The starting design is a nanobody of 126 residues, modelled against a type II toxin-antitoxin system RelE/ParE family toxin from Betaproteobacteria. Numbering runs sequentially along each chain and follows no antibody scheme.

Target sequence: MNLVVEAQAQAELNDARDYYLEHASANIARAFLEQFERAVNLLRMHPALGTPVSARLRKLPLRRFPYWLIYRLHGETLSILAVAHQRRRPGYWSRWR

Starting nanobody: DVQLVESGGGLVQAGGSLRVSCAASGRSISDFLMGWFRQAPGKEREFVAAINADGGIKYYADSVKGRFTISRDSAKNTVYLQMNSLKPEDTAVYYCAAVEKSRGFFSNRPRDIDYWGQGTQVTVSS

The nanobody's CDR2 lies along a target strand, where binder Lys58 pairs backbone to backbone with target Leu3 and Val5. Nearby, framework Tyr60 rests on target Val4, and framework Lys65 forms a salt bridge with target Glu6. CDR3 covers the neighbouring helices, including target Asn14, Arg17 and Asp18.

All structures and effects described here are computed, and none has been confirmed by experiment. Each mutant is compared with the parent sequence, the best design up to that point.

## D54T/I57L/S102Y/D112E

In CDR2, Asp54 forms a salt bridge with target Arg44, and Ile57 sits against target Leu3, Val40 and Arg44. In CDR3, Ser102 grazes target Arg30 and Asp112 pairs with target Arg17. The four swaps are predicted to weaken binding greatly, so the parent stays. The mutant cannot be placed reliably, and no single swap can be blamed.

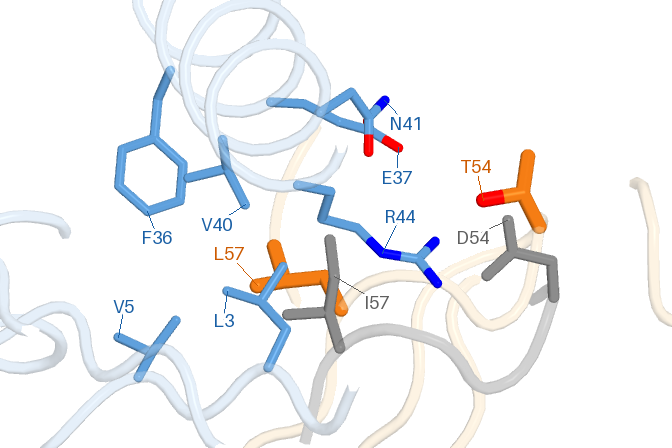
I57L and D54T near target Leu3, Val40 and Arg44, with old side chains gray, new ones orange and target residues blue. These views use one predicted model apiece and draw its polar contacts as dashes; the text follows the consensus of the predictions, so the two can differ.

## R109N

Arg109 in CDR3 forms a salt bridge with target Asp18 while lying near the like-charged target Arg17. Asparagine is predicted to weaken binding sharply and is dropped. No dependable pose emerges, which suggests that the salt bridge outweighs the repulsion.

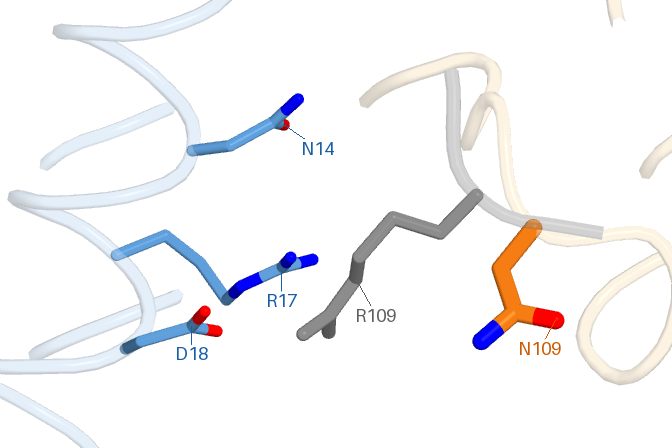
R109N beside target Asn14, Arg17 and Asp18.

## S107V

Ser107 in CDR3 only brushes target Asn14 and Arg17. Valine is predicted to strengthen binding and enters the parent sequence. It makes no lasting contact itself, but binder Phe106 and Asn108 gain contacts with target Gln10, so the benefit may come from repositioning the loop.

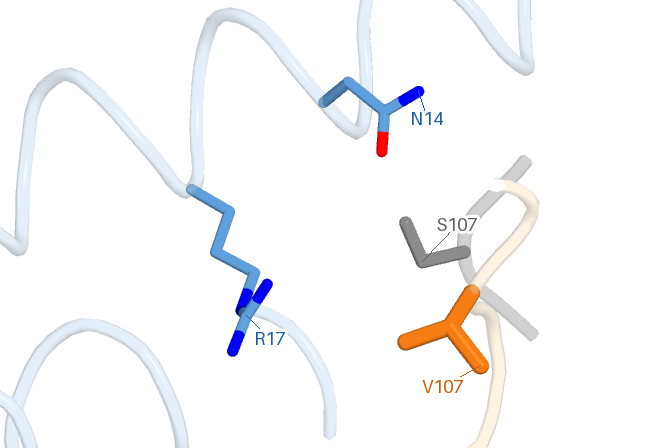
S107V near target Asn14 and Arg17.

## G104L/F105H

In CDR3, Gly104 has no steady partner, while Phe105 now lies against target Leu33, Phe36 and Glu37. This pair is predicted to strengthen binding, and both swaps are kept. His105 touches target Leu33 and Glu34 and hydrogen bonds to Glu37, while Leu104 makes no steady contact. A polar ring plausibly suits this acidic patch, though the two effects cannot be separated.

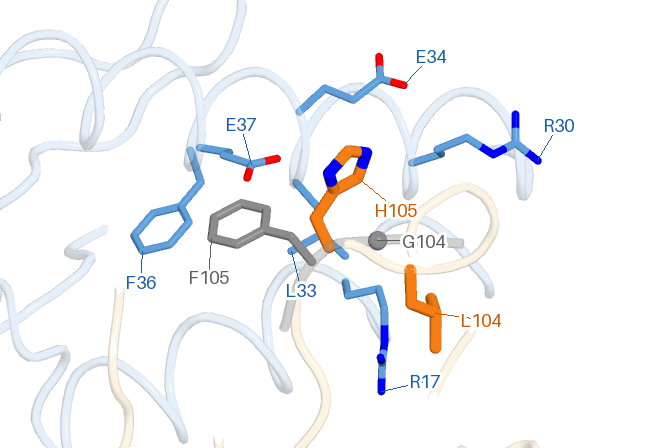
G104L and F105H by target Leu33, Glu34, Phe36 and Glu37.

## G56Y

Gly56 in CDR2 makes glancing contact with target Leu3 and Arg44. Tyrosine leaves predicted binding about the same and is not adopted. Its ring rests on Arg44, but binder Asp54 loses its salt bridge to that arginine, so gain and loss may cancel.

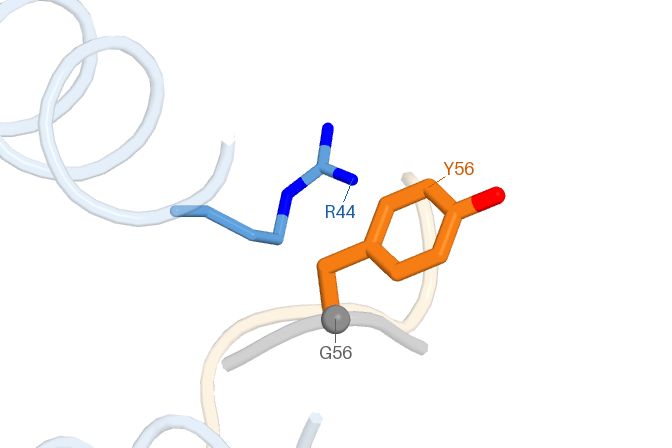
G56Y beside target Arg44.

## G56R

The same glycine, at the edge of target Leu3 and Arg44, becomes arginine. This swap is predicted to weaken binding, and glycine stays. Like tyrosine, arginine lies against Arg44 at the cost of the binder's Asp54 salt bridge. It also brings two positive charges together, which probably tips the balance.

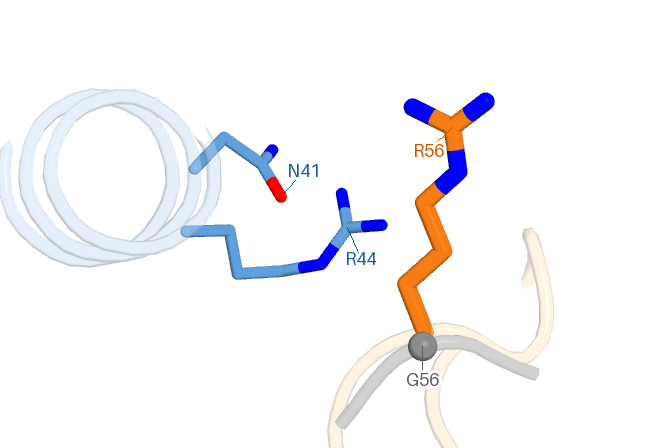
G56R near target Asn41 and Arg44.

## S102H

Ser102 in CDR3 lies just within reach of target Arg30. Predicted binding is essentially unchanged with histidine, so the parent stands. The larger side chain still only skims Arg30.

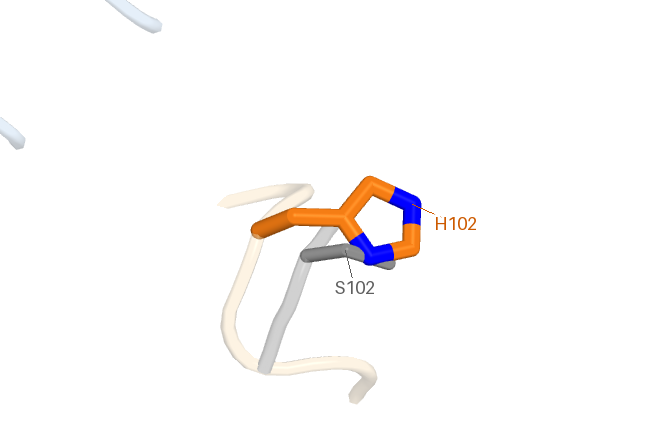
S102H, with no target residue close enough to be drawn.

## V107S

Val107, which has no steady target contact, returns to serine. The reversal is predicted to strengthen binding and is carried forward. Ser107 now hydrogen bonds to target Asn14. Binder Leu104 and the backbone of Ser102 reach target Arg30, and framework Phe47 meets target Gln10, although His105 loses its hold on the glutamates. Valine was favored before positions 104 and 105 changed, so the preferred residue here appears to depend on its neighbours.

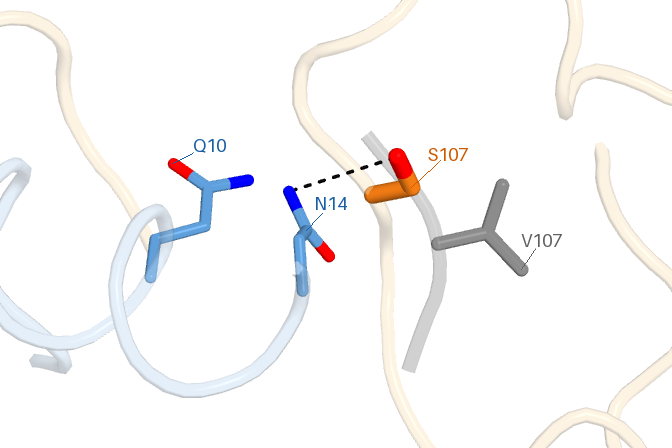
V107S near target Gln10 and Asn14.

## L104K/R111F

In CDR3, Leu104 now nestles against target Arg30, Leu33 and Glu34, and Arg111 grazes target Asp18. The double swap is predicted to weaken binding markedly and is discarded. Lys104 gains a salt bridge with target Glu37 but leaves Arg30, and Phe111 finds no steady partner. Either swap could be responsible, and the new salt bridge does not compensate.

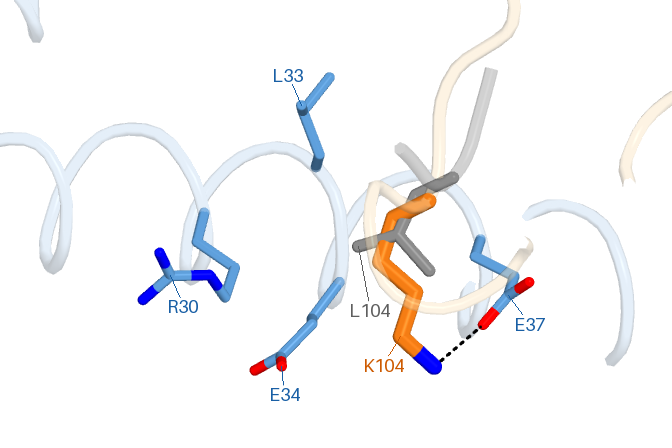
L104K among target Arg30, Leu33, Glu34 and Glu37.

## L104E

Here Leu104 alone changes, at the same patch of target Arg30, Leu33 and Glu34. Glutamate is predicted to weaken binding greatly, so leucine remains. Glu104 lies close to target Glu34 and Glu37, where repulsion is likely. Together with the lysine mutant, this hints that an uncharged, nonpolar side chain fits best.

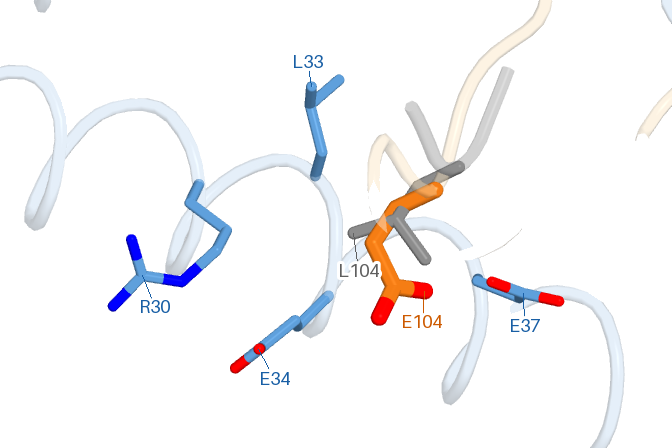
L104E among target Arg30, Leu33, Glu34 and Glu37.

## F106V

Phe106 in CDR3 makes a backbone hydrogen bond to target Gln10. A large predicted weakening of binding follows the swap to valine, which is rejected. Val106 lacks that bond and only brushes target Asn14. Valine has the same backbone groups, so the large ring may be needed to seat the loop.

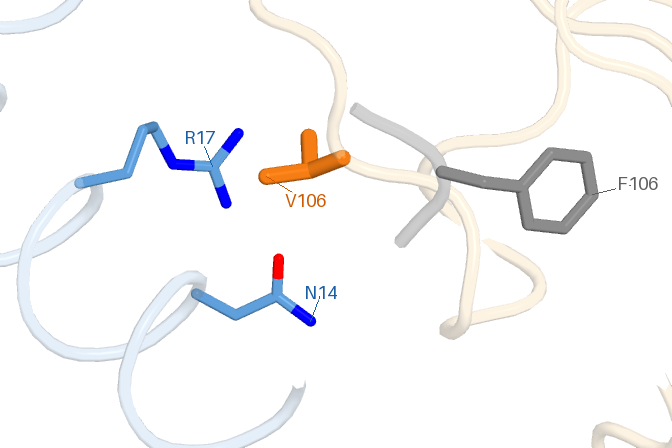
F106V near target Asn14 and Arg17, with the old binder laid onto the new pose.

## S102G

Ser102 now hydrogen bonds through its backbone to target Arg30. Glycine is predicted to weaken binding and is not kept. That bond survives, but binder Phe47, Phe106 and Asn108 lose contacts with target Gln10. Added loop flexibility is a possible cause.

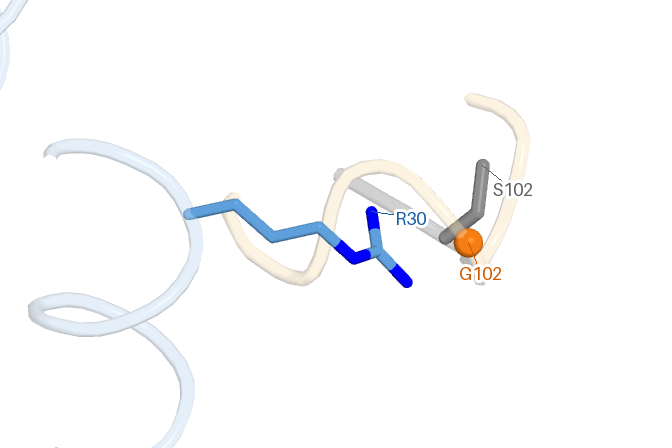
S102G beside target Arg30.

## G56Y/K58R/S107G/N108Q

Gly56 skims target Leu3 and Arg44, and Lys58 pairs with the target strand. Ser107 and Asn108 both hydrogen bond to target Asn14, and Asn108 also touches target Gln10. This mutant is predicted to weaken binding severely, leaving the parent in place. Arg58 keeps the strand pairing, Tyr56 again displaces the Asp54 salt bridge, and Gln108 bonds to target Gln10. Both bonds to Asn14 disappear, a plausible cause that this combination does not isolate.

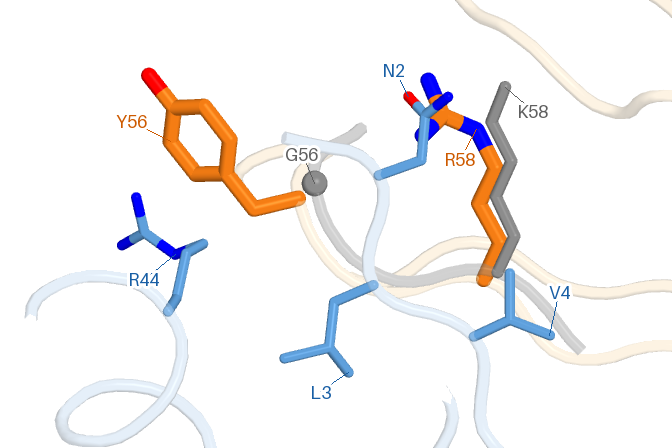
K58R and G56Y by target Asn2, Leu3, Val4 and Arg44.

## I57P/Y59R

In CDR2, Ile57 contacts target Leu3, Val40 and Arg44, while Tyr59 covers target Val5 and Gln10. These swaps are predicted to weaken binding greatly, and neither is kept. The mutant has no reliable pose. Proline may distort the backbone beside the strand pairing, and arginine may replace the aromatic packing poorly.

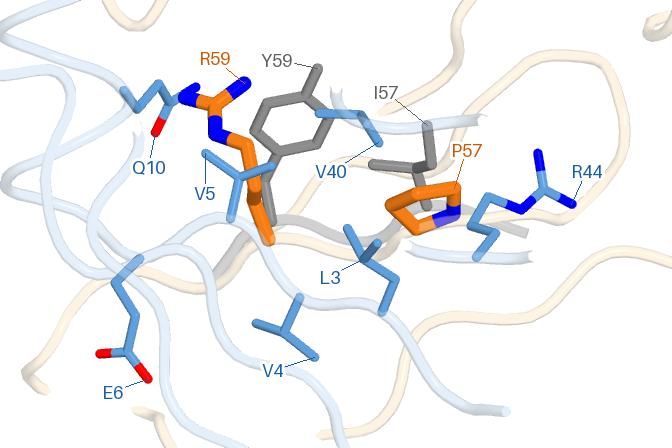
I57P and Y59R near target Leu3, Val5, Gln10 and Val40, with the mutant laid onto the earlier design's pose.

## L33Q

The binder's own Leu33, in CDR1, has no steady contact with the target. Glutamine is predicted to strengthen binding and joins the parent sequence. It makes no steady contact either, so the effect seems indirect. Binder Asn52 gains a hydrogen bond to target Glu37, Ile57 packs against that glutamate, and the Tyr60 backbone bonds to target Gln10. Binder Ser102 and Leu104 release target Arg30.

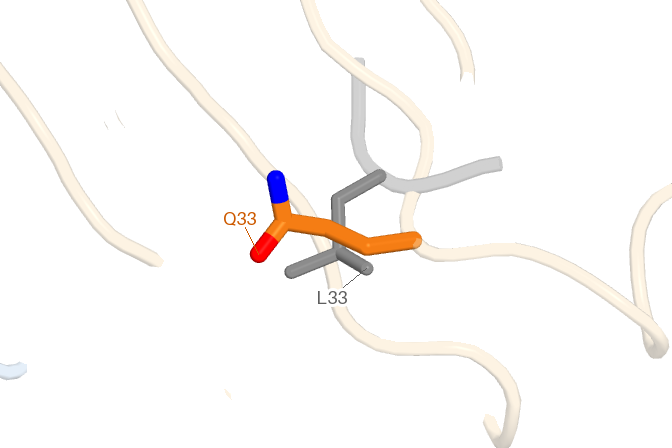
L33Q in the binder, with no target residue near enough to be drawn.

## S28T/G56Y/E100D/D112E

Ser28 in CDR1 and Glu100 in CDR3 have no steady partners, Gly56 grazes target Leu3 and Arg44, and Asp112 pairs with target Arg17. Together the swaps are predicted to strengthen binding, and all four are kept. Glu112 preserves the salt bridge, Tyr56 rests on Arg44, and Thr28 and Asp100 make no steady contact. Binder Asp54 loses Arg44 and lies near the like-charged target Glu37. These contacts do not explain the gain, and no one swap can take the credit.

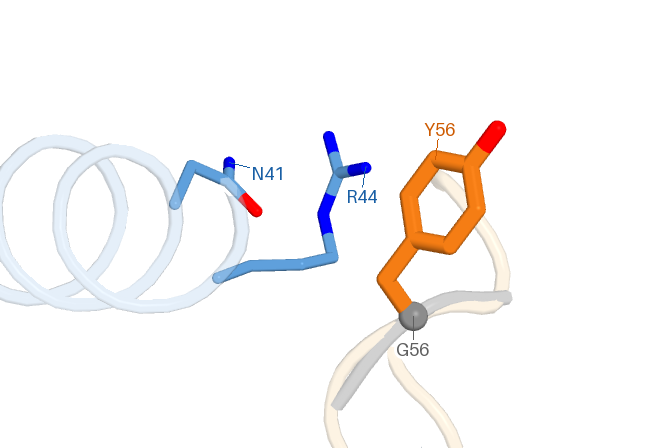
G56Y near target Asn41 and Arg44.

## F106R

Phe106 now lies against target Gln10 and Leu13, with a backbone hydrogen bond to target Arg17. Arginine is predicted to weaken binding sharply and is set aside. It retains only the Leu13 contact, the nanobody shifts, and binder Lys58 loses its strand pairing. As with valine, removing the ring appears to unseat the loop.

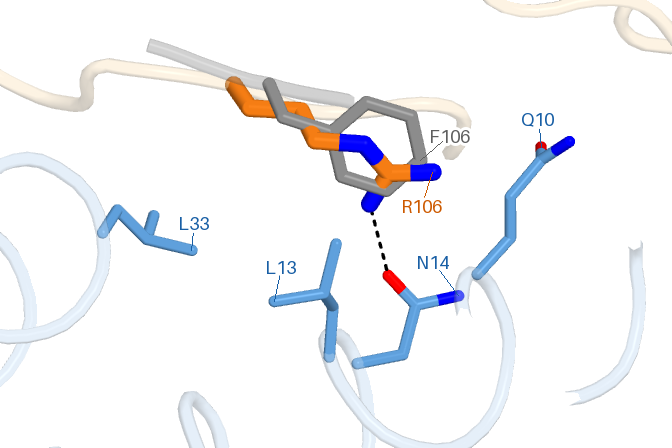
F106R among target Gln10, Leu13, Asn14 and Leu33.

## R103G

Arg103 in CDR3 makes only marginal contact with target Arg30. Glycine has no clear effect on predicted binding, and the parent is retained. The contact remains marginal, suggesting that this side chain contributes little.

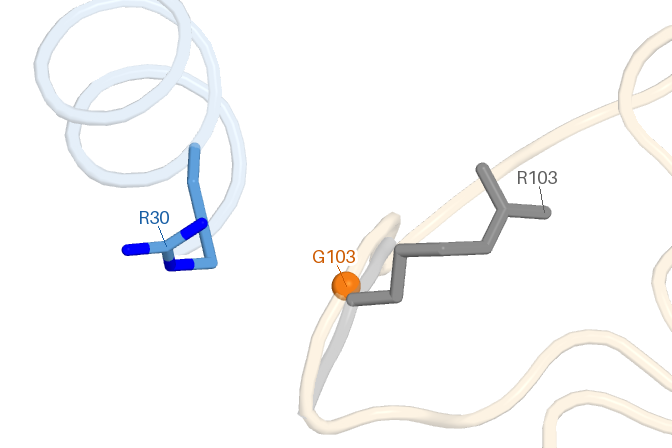
R103G near target Arg30.

## What this target favors

The best design carries S28T/L33Q/G56Y/E100D/G104L/F105H/D112E. Its interface is modelled with confidence, and it is predicted to bind far more strongly than the starting design.

Final nanobody: DVQLVESGGGLVQAGGSLRVSCAASGRTISDFQMGWFRQAPGKEREFVAAINADGYIKYYADSVKGRFTISRDSAKNTVYLQMNSLKPEDTAVYYCAAVDKSRLHFSNRPREIDYWGQGTQVTVSS

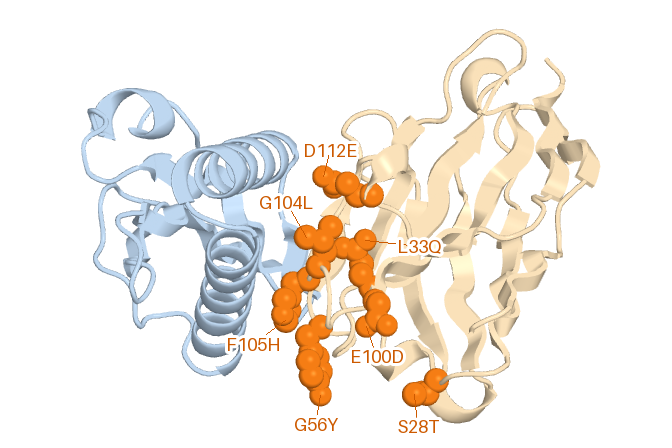
The final complex, with the target pale blue, the binder pale orange and side chains that differ from the start as orange spheres.

The predictions favor a CDR2 that pairs with target Leu3 and Val5 through the backbone of binder position 58, flanked by nonpolar Ile57 and aromatic Tyr59 and Tyr60. In CDR3, they favor phenylalanine at 106 against target Gln10 and Leu13, arginine at 109 for target Asp18, and an acidic residue at 112 for target Arg17.

Polar binder side chains suit the remaining helical surface: Asn108 for target Gln10 and Asn14, with serine beside it at 107, and His105 and Asn52 around target Glu34 and Glu37. Leucine is preferred at binder 104 and glutamine at binder 33, although neither makes a steady contact in the final model.

The predictions disfavor replacing binder Phe106 or Arg109, introducing glycine at 102, and disturbing positions 57 and 59 together. They also argue against placing like charges together, whether arginine at binder 56 beside target Arg44 or glutamate at binder 104 beside target Glu34 and Glu37.